Substitutions in a minibinder against a viral metagenome ribonuclease HII

The target is a ribonuclease HII from a viral metagenome, a member of an enzyme family that cleaves RNA in RNA–DNA hybrids.

Target sequence: MPYDLRFKDDDLVEVGIDETGRGALFGRMYVGAVVLPNELDCFFDNGAGLSEIKDSKKLTERKRGILYDYVKECAIDYSVVWCSNETIDQYNVLQADLMTMHKALESLVVPVQRVLVDGDCWKPWSGHDDVEVHKVIGGDAKYLAIAGAAILAKVERDNWVQSVCDEHPEWDVRYSLRGNKGYGAAKHMAGLKEFGPTPLHRMSFAPCSGGAAVPGKWLGTD

The site comprises a helical segment (Asp69, Lys72, Glu73 and Cys74), the strand that follows it (Ile76, Asp77 and Tyr78), and loop residues including Pro37, Asn38, Asp41, Phe43, Ala75, Val109 and Val110. The binder has 66 residues.

Starting binder sequence: SLSDEEKREAVEVVIAKLERRIRETDSEEDALEYRIPIRQMQYALKQGMFEVAYIKAEEAEEEYGL

A model of the two together, with the target as the first chain:
């Protein structure tokens, strides 16, 4: 399926936004935000890199790394931000996601006029009532800016997990983190049963504590 | 405060410095890092977003020691 470059043919500054790591048992959740030019010139439009972005969820790690560079080079602005496992435990994962998406938008220098967000949830961005918002279910398969945001977030989160494993090689042995990126694959679950959670595990998630999340209401906007 | 023309001139100086860094490096990774702010500044200037271009230039100056 071809990706759309823009939601609408106009001159509004349009941002695609997506998160990664929401379902992981371990560590940070990342959010990417990407602003693409209204027209991709023939270099980027006819390059194999942009056509490969069209299957972002099915990419190999090597191809995703190449596309990471292409997205950064073709974007007119972008941001990648994160929240900790502690924020997720404090507020629940949905509220942490929405807070982190606002943080991603606030990190952009360009004046945001339209947001295309992957998924079906949004919370009004305080002080930005004039910003047009579109929730796009499966948006990382529909809009190039959302797909680009997903790639940026995914690569940066995977690099972060790699750096944690470099610092704590015993955690990679116990939980197989390099391979599962903190998600609840069989070896991760076995490690939790044998060794218990680390300080970076999401204690509000049942496999890590056996307990329910303690929901907090994020109070950042009306 | 700087006029739009003064901002454009400052931005063009930073672009030239980054272009020099690209010519002097053998590292494709470093060249990519320098091209990113150049493209962002050039796009902002083209759209008349002189404050955006100027902020991007200041960020590049700090990050790369220009």
């Amino acid at each position: 399926m071809p990706y759309d470059l823009r939601f609408k043919d106009d001159d509004l500054v349009e941002v695609g936004i997506d998160e990664t790591g929401r379902g992981a048992l371990f560590g940070r959740m990342y959010v990417g935000a990407v602003v693409l030019p209204n027209e991709l010139d023939c270099f980027f439009d006819n390059g194999a890199g942009l056509s490969e972005i069209k299957d972002s969820k099915k990419l190999t790690e090597r191809k995703r790394g190449i596309l990471y560079d292409y997205v950064k080079e073709c974007a007119i602005d972008y941001s990648v931000v994160w929240c900790s496992n502690e924020t997720i435990d404090q507020y629940n994962v949905l509220q942490a996601d929405l807070m982190t998406m606002h943080k991603a938008l606030e990190s952009l220098v360009v004046p945001v006029q339209r947001v295309l967000v992957d998924g079906d949830c949004w919370k009004p961005w305080s002080g930005h009532d004039d910003v047009e918002v579109h929730k796009v279910i499966g948006g990382d398969a529909k809009y190039l800016a959302i797909a680009g945001a997903a790639i940026l977030a995914k690569v940066e989160r995977d690099n972060w997990v790699q750096s944690v494993c470099d610092e704590h090689p015993e955690w990679d042995v116990r939980y197989s983190l390099r391979g599962n990126k903190g998600y609840g694959a069989a070896k991760h679950m076995a490690g939790l049963k044998e060794f218990g959670p680390t300080p970076l595990h999401r204690m509000s998630f049942a496999p890590c504590s056996g307990g329910a999340a303690v929901p907090g209401k994020w109070l950042g906007t009306d | 405060s700087l006029s739009d023309e003064e901002k454009r001139e400052a931005v063009e100086v930073v672009i030239a410095k980054l272009e020099r860094r690209i010519r002097e490096t053998d590292s494709e990774e470093d060249a990519l890092e320098y091209r990113i702010p150049i493209r962002q500044m050039q796009y902002a200037l083209k759209q008349g977003m002189f404050e955006v271009a100027y902020i991007k230039a200041e960020e590049a100056e700090e990050e790369y020691g220009l």

All structures and binding effects reported here are computed, and none is measured. At the start, the binder's second helix presents Leu32, Arg35, Ile36, Arg39, Gln40 and Tyr43 to the target's helix and strand. Its third helix presents Val52, Ile55 and Lys56 to the region around the target's Asp77 and Val109. Each design carries one binder substitution and is compared with the parent, meaning the best design up to that point.

Glu28Pro is predicted to make binding much weaker. Glu28, in the second helix, has no persistent contact with the target, yet the proline design cannot be placed reliably. No lost contact explains this. Proline lacks a backbone amide hydrogen and restricts the chain, so it may disturb the helix that carries much of the interface.

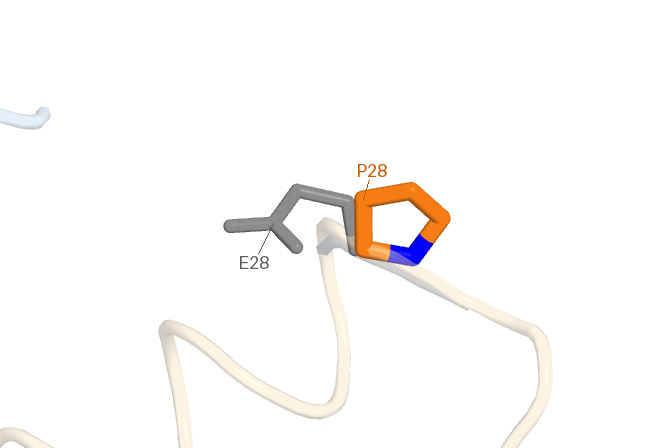
Glu28Pro overlaid on the parent's pose, with the old side chain in gray and the new one in orange; target residues, blue in the close-ups, are too distant to appear here. Dashes in these pictures mark polar contacts in a single prediction; the discussion ignores those that don't recur across predictions.

For Leu32Lys, the computed outcome is strongly negative for binding. Leu32, in the second helix, rests against the target's Asp69 and Glu73, and with lysine the model finds no dependable binding arrangement. A positive charge might seem suited to these acidic neighbors, but the result suggests that it cannot replace the packing of a branched hydrocarbon side chain.

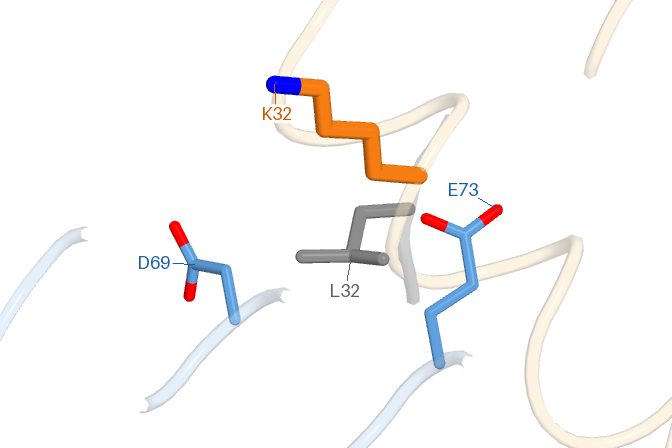
Leu32Lys overlaid on the parent's pose, with target Asp69 and Glu73.

With Leu32Ala, the binder's predicted hold on the target loosens sharply. Alanine keeps the position nonpolar and favors a helix, but the placement of the binder again becomes uncertain. A methyl group is probably too short to reach Asp69 and Glu73 as leucine does.

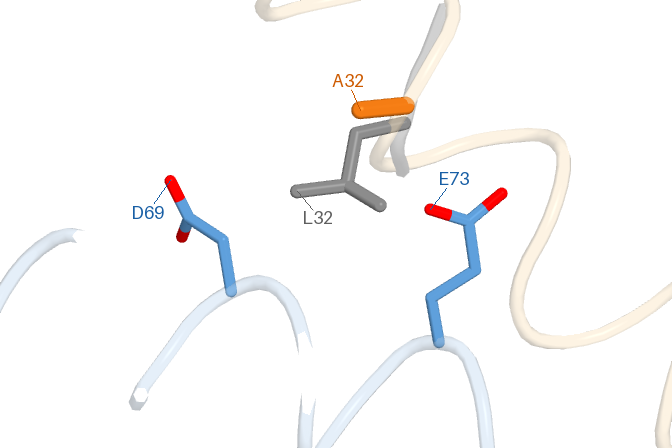
Leu32Ala overlaid on the parent's pose, with target Asp69 and Glu73.

Following Glu33Gly, the binder is expected to bind more tightly than the parent. Glu33, in the second helix, only grazes the target's Lys72, and glycine makes no lasting contact, so the contacts do not explain the gain. Removing an acidic group near a largely acidic site may help, even though glycine usually costs helix stability. Glu33Gly is carried forward.

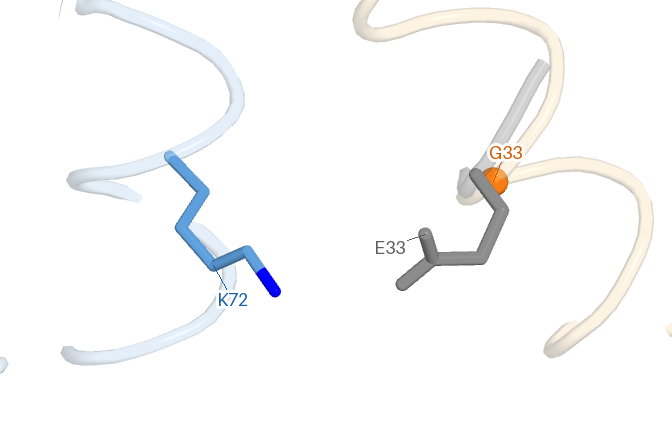
Glu33Gly, with target Lys72.

On this prediction, Arg39Met would weaken binding greatly. In the current parent, Arg39 extends from the second helix to lie against the target's Phe43. Methionine is also long and flexible, but it yields no well-defined complex. The charge and hydrogen-bonding capacity of arginine may matter here, close to the target's Asp41 and Glu73.

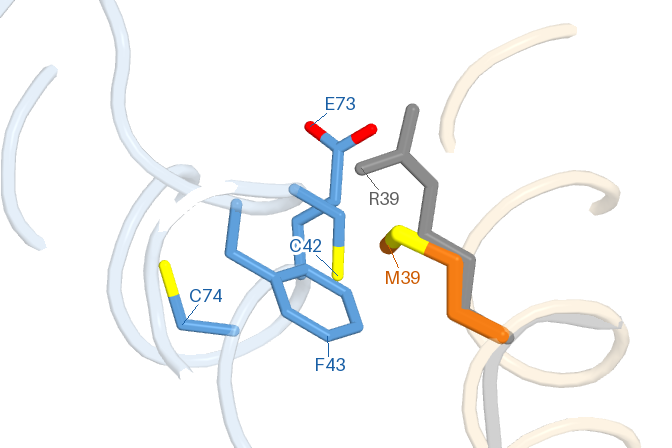
Arg39Met overlaid on the parent's pose, with target Cys42, Phe43, Glu73 and Cys74.

Ile36Lys computes as far worse for binding than the parent. Ile36, in the middle of the second helix, packs against the target's Lys72 and Glu73, whereas the lysine design has no trustworthy docked position. The substitution probably sacrifices a close nonpolar fit, and it may also bring a positive charge too near Lys72.

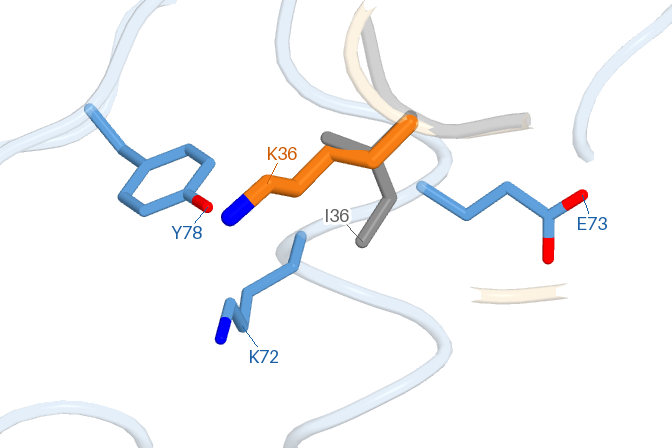
Ile36Lys overlaid on the parent's pose, with target Lys72, Glu73 and Tyr78.

With Lys56Arg, the modelled hold on the target loosens. Lys56, in the third helix, forms a salt bridge with the target's Asp77 and leans on Val109. Arginine retains both interactions, but elsewhere the binder's Gln40 loses its packing against the target's Ile76. The bulkier charged group may shift the binder enough to impair the neighboring fit, and the parent keeps lysine.

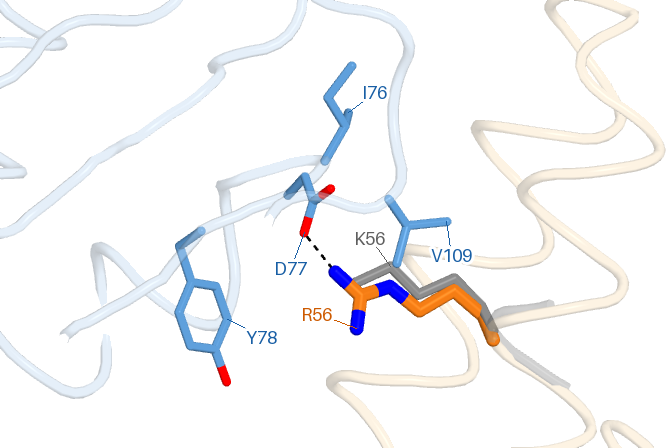
Lys56Arg, with target Ile76, Asp77, Tyr78 and Val109.

Following Arg35Lys, the binder is predicted to bind much less tightly. Arg35, in the second helix, forms a salt bridge with the target's Glu73. Lysine preserves the charge, yet the binder no longer settles in a clear position. The pairing seems to need the longer reach of arginine or its planar group of hydrogen-bond donors.

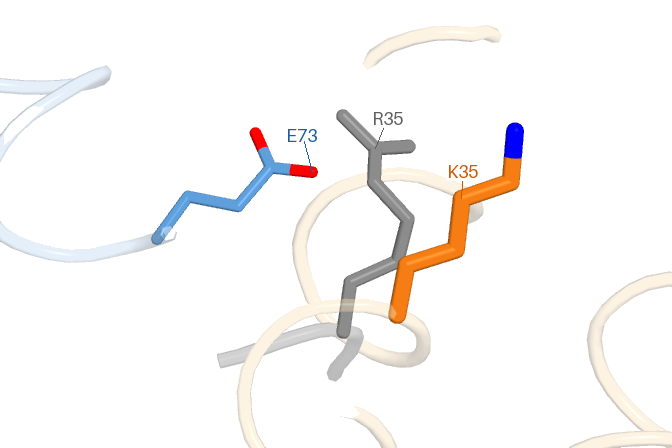
Arg35Lys, with target Glu73.

Leu32Phe would make binding far weaker, according to the prediction. Phenylalanine offers more nonpolar surface than leucine, but no reliable complex emerges. Its rigid ring may fit poorly against the target's Asp69 and Glu73, which suggests that hydrophobicity alone is insufficient.

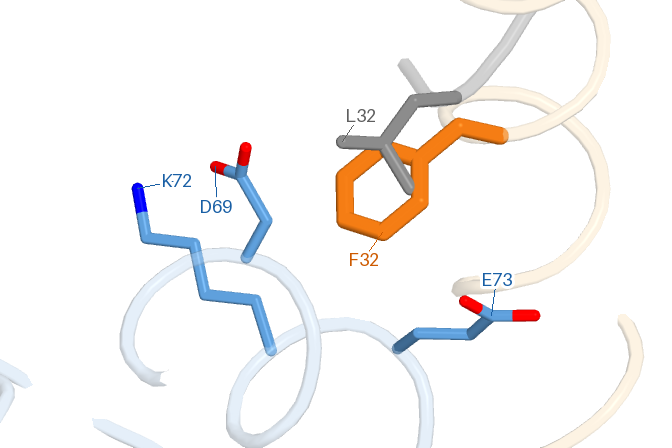
Leu32Phe, with target Asp69, Lys72 and Glu73.

Against the parent, the computed effect of Leu32Asn is strongly unfavorable. Asparagine resembles leucine in branching but is polar, and it too leaves the binding geometry unresolved. Taken with the lysine, alanine and phenylalanine designs, this suggests that packing on the target's Asp69 and Glu73 depends on both the size and the aliphatic character of leucine.

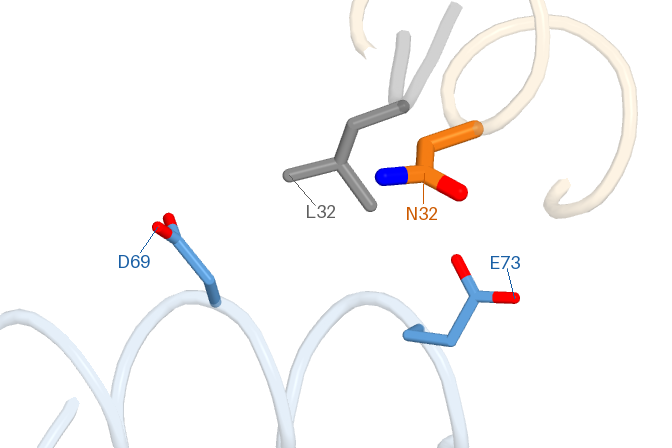
Leu32Asn, with target Asp69 and Glu73.

With Ile36Val, the predicted grip on the target slackens greatly. Valine is only one methylene group smaller than isoleucine, yet the model cannot position this design with confidence. The extra reach of isoleucine probably completes the packing against the target's Lys72 and Glu73. As with lysine, the inference is that this position needs a closely matched nonpolar shape.

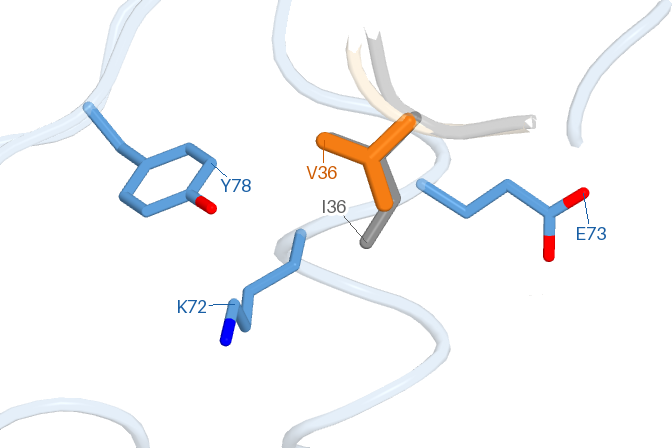
Ile36Val overlaid on the parent's pose, with target Lys72, Glu73 and Tyr78.

Following Lys56Gln, much less tight binding is expected. Neutral glutamine cannot form the salt bridge that lysine makes with the target's Asp77, and the design has no convincing bound arrangement. Since arginine keeps the bridge and costs less, positive charge appears to be the main requirement, with the slimmer lysine fitting better.

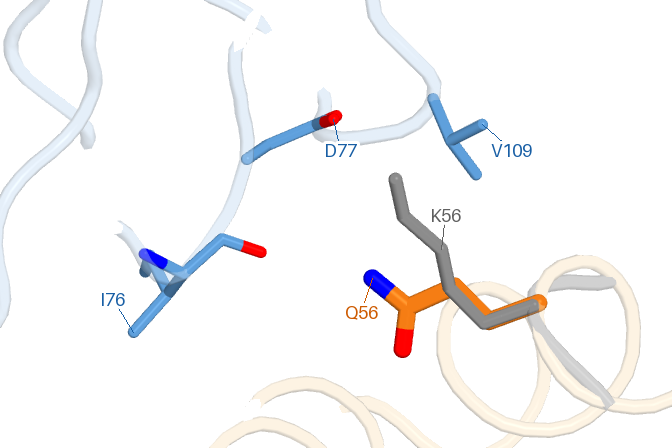
Lys56Gln overlaid on the parent's pose, with target Ile76, Asp77 and Val109.

Tyr43Phe is predicted to weaken binding severely. Tyr43, late in the second helix, lies against the target's Pro37 and Ile76. Phenylalanine removes only the hydroxyl, but the binder's position becomes indeterminate. The parent shows no hydrogen bond from this hydroxyl to the target, so the contacts do not account for the loss. A wholly nonpolar side chain may be ill suited to the nearby polar groups.

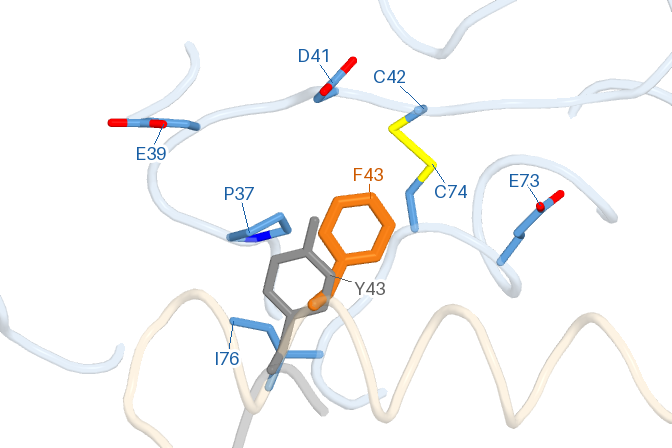
Tyr43Phe, with target residues including Pro37, Asp41, Cys74 and Ile76.

For Tyr43Asn, the computed outcome relative to the parent is positive for binding. Asparagine keeps the packing on the target's Pro37 and Ile76 and adds hydrogen bonds to the backbone of Cys74 and Ala75. Elsewhere, the binder's Gln40 gains a hydrogen bond to the backbone of target Lys72 and packing on Tyr78. The binder's Lys46 forms a salt bridge with target Asp41, while its Lys56 loses contact with Val109.

A small amide probably satisfies backbone groups that neither aromatic side chain engages, and it may let the helix sit closer. A preference for polarity here would also fit the phenylalanine result. Tyr43Asn joins Glu33Gly in the parent.

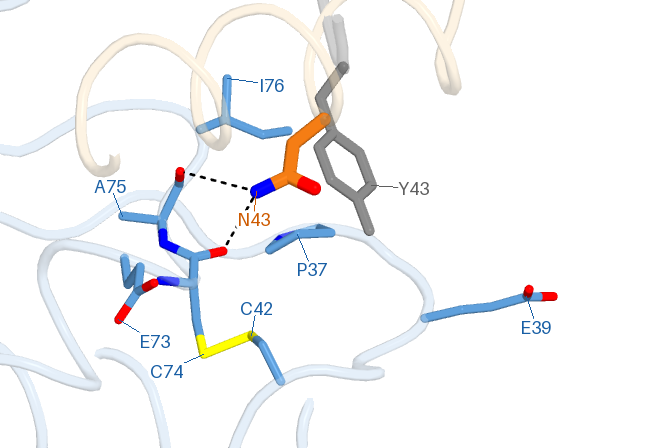
Tyr43Asn, with target residues including Pro37, Cys74, Ala75 and Ile76.

With Gln40Val, the modelled hold on the target tightens. Gln40, in the second helix, hydrogen-bonds to the backbone of target Lys72 and packs on Tyr78, whereas valine only brushes Lys72, Ala75, Ile76 and Tyr78. Meanwhile, the binder's Asn43 gains packing on target Ala75 and its Lys56 regains Val109, although its Arg39 loses a salt bridge with target Asp41. Valine's own contacts are too light to explain the gain, but its smaller size may allow its neighbors to seat better. The substitution is retained.

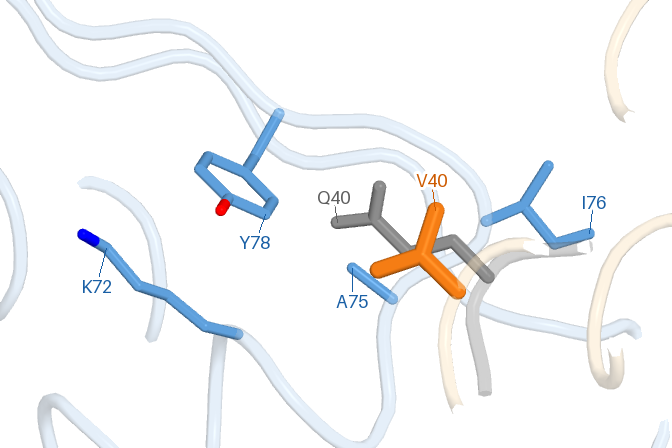
Gln40Val, with target Lys72, Ala75, Ile76 and Tyr78.

The best design overall is Glu33Gly + Gln40Val + Tyr43Asn. It is predicted to bind far better than the starting design, and its interface is modelled with confidence.

Final binder sequence: SLSDEEKREAVEVVIAKLERRIRETDSEEDALGYRIPIRVMQNALKQGMFEVAYIKAEEAEEEYGL

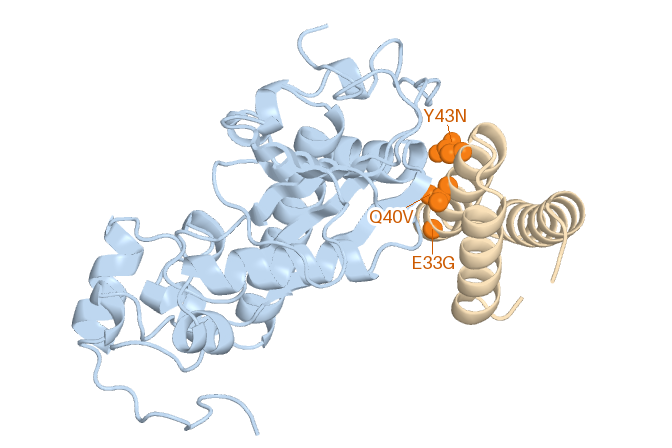
The final complex, with the target in pale blue, the binder in pale orange and the substituted positions Glu33Gly, Gln40Val and Tyr43Asn as orange spheres.

For this target, the predictions favor a second helix with closely fitted aliphatic side chains: in the final design, Leu32 packs on target Asp69, and Ile36 on Lys72 and Tyr78. They favor arginine at binder positions 35 and 39, respectively bridging to and packing on target Glu73, and lysine at 56, paired with Asp77. Position 43 does best with a small polar amide, which ends up hydrogen-bonded to the target backbone from Glu73 to Ala75. Glycine at 33 and valine at 40 are preferred to the longer polar originals, despite making little or no contact.

Other binder residues complete the modelled interface but are untested by substitution. Lys46 pairs with target Asp41, Gln47 hydrogen-bonds to Asn38, and Met49, Val52 and Ile55 cover the nonpolar patch formed by Ile76, Val109 and Val110. The predictions disfavor proline at binder position 28, changes of size or polarity at 32 and 36, loss of positive charge at 39 or 56, and phenylalanine at 43. They also disfavor treating lysine and arginine as interchangeable at 35 and 56, where shape appears to matter along with charge.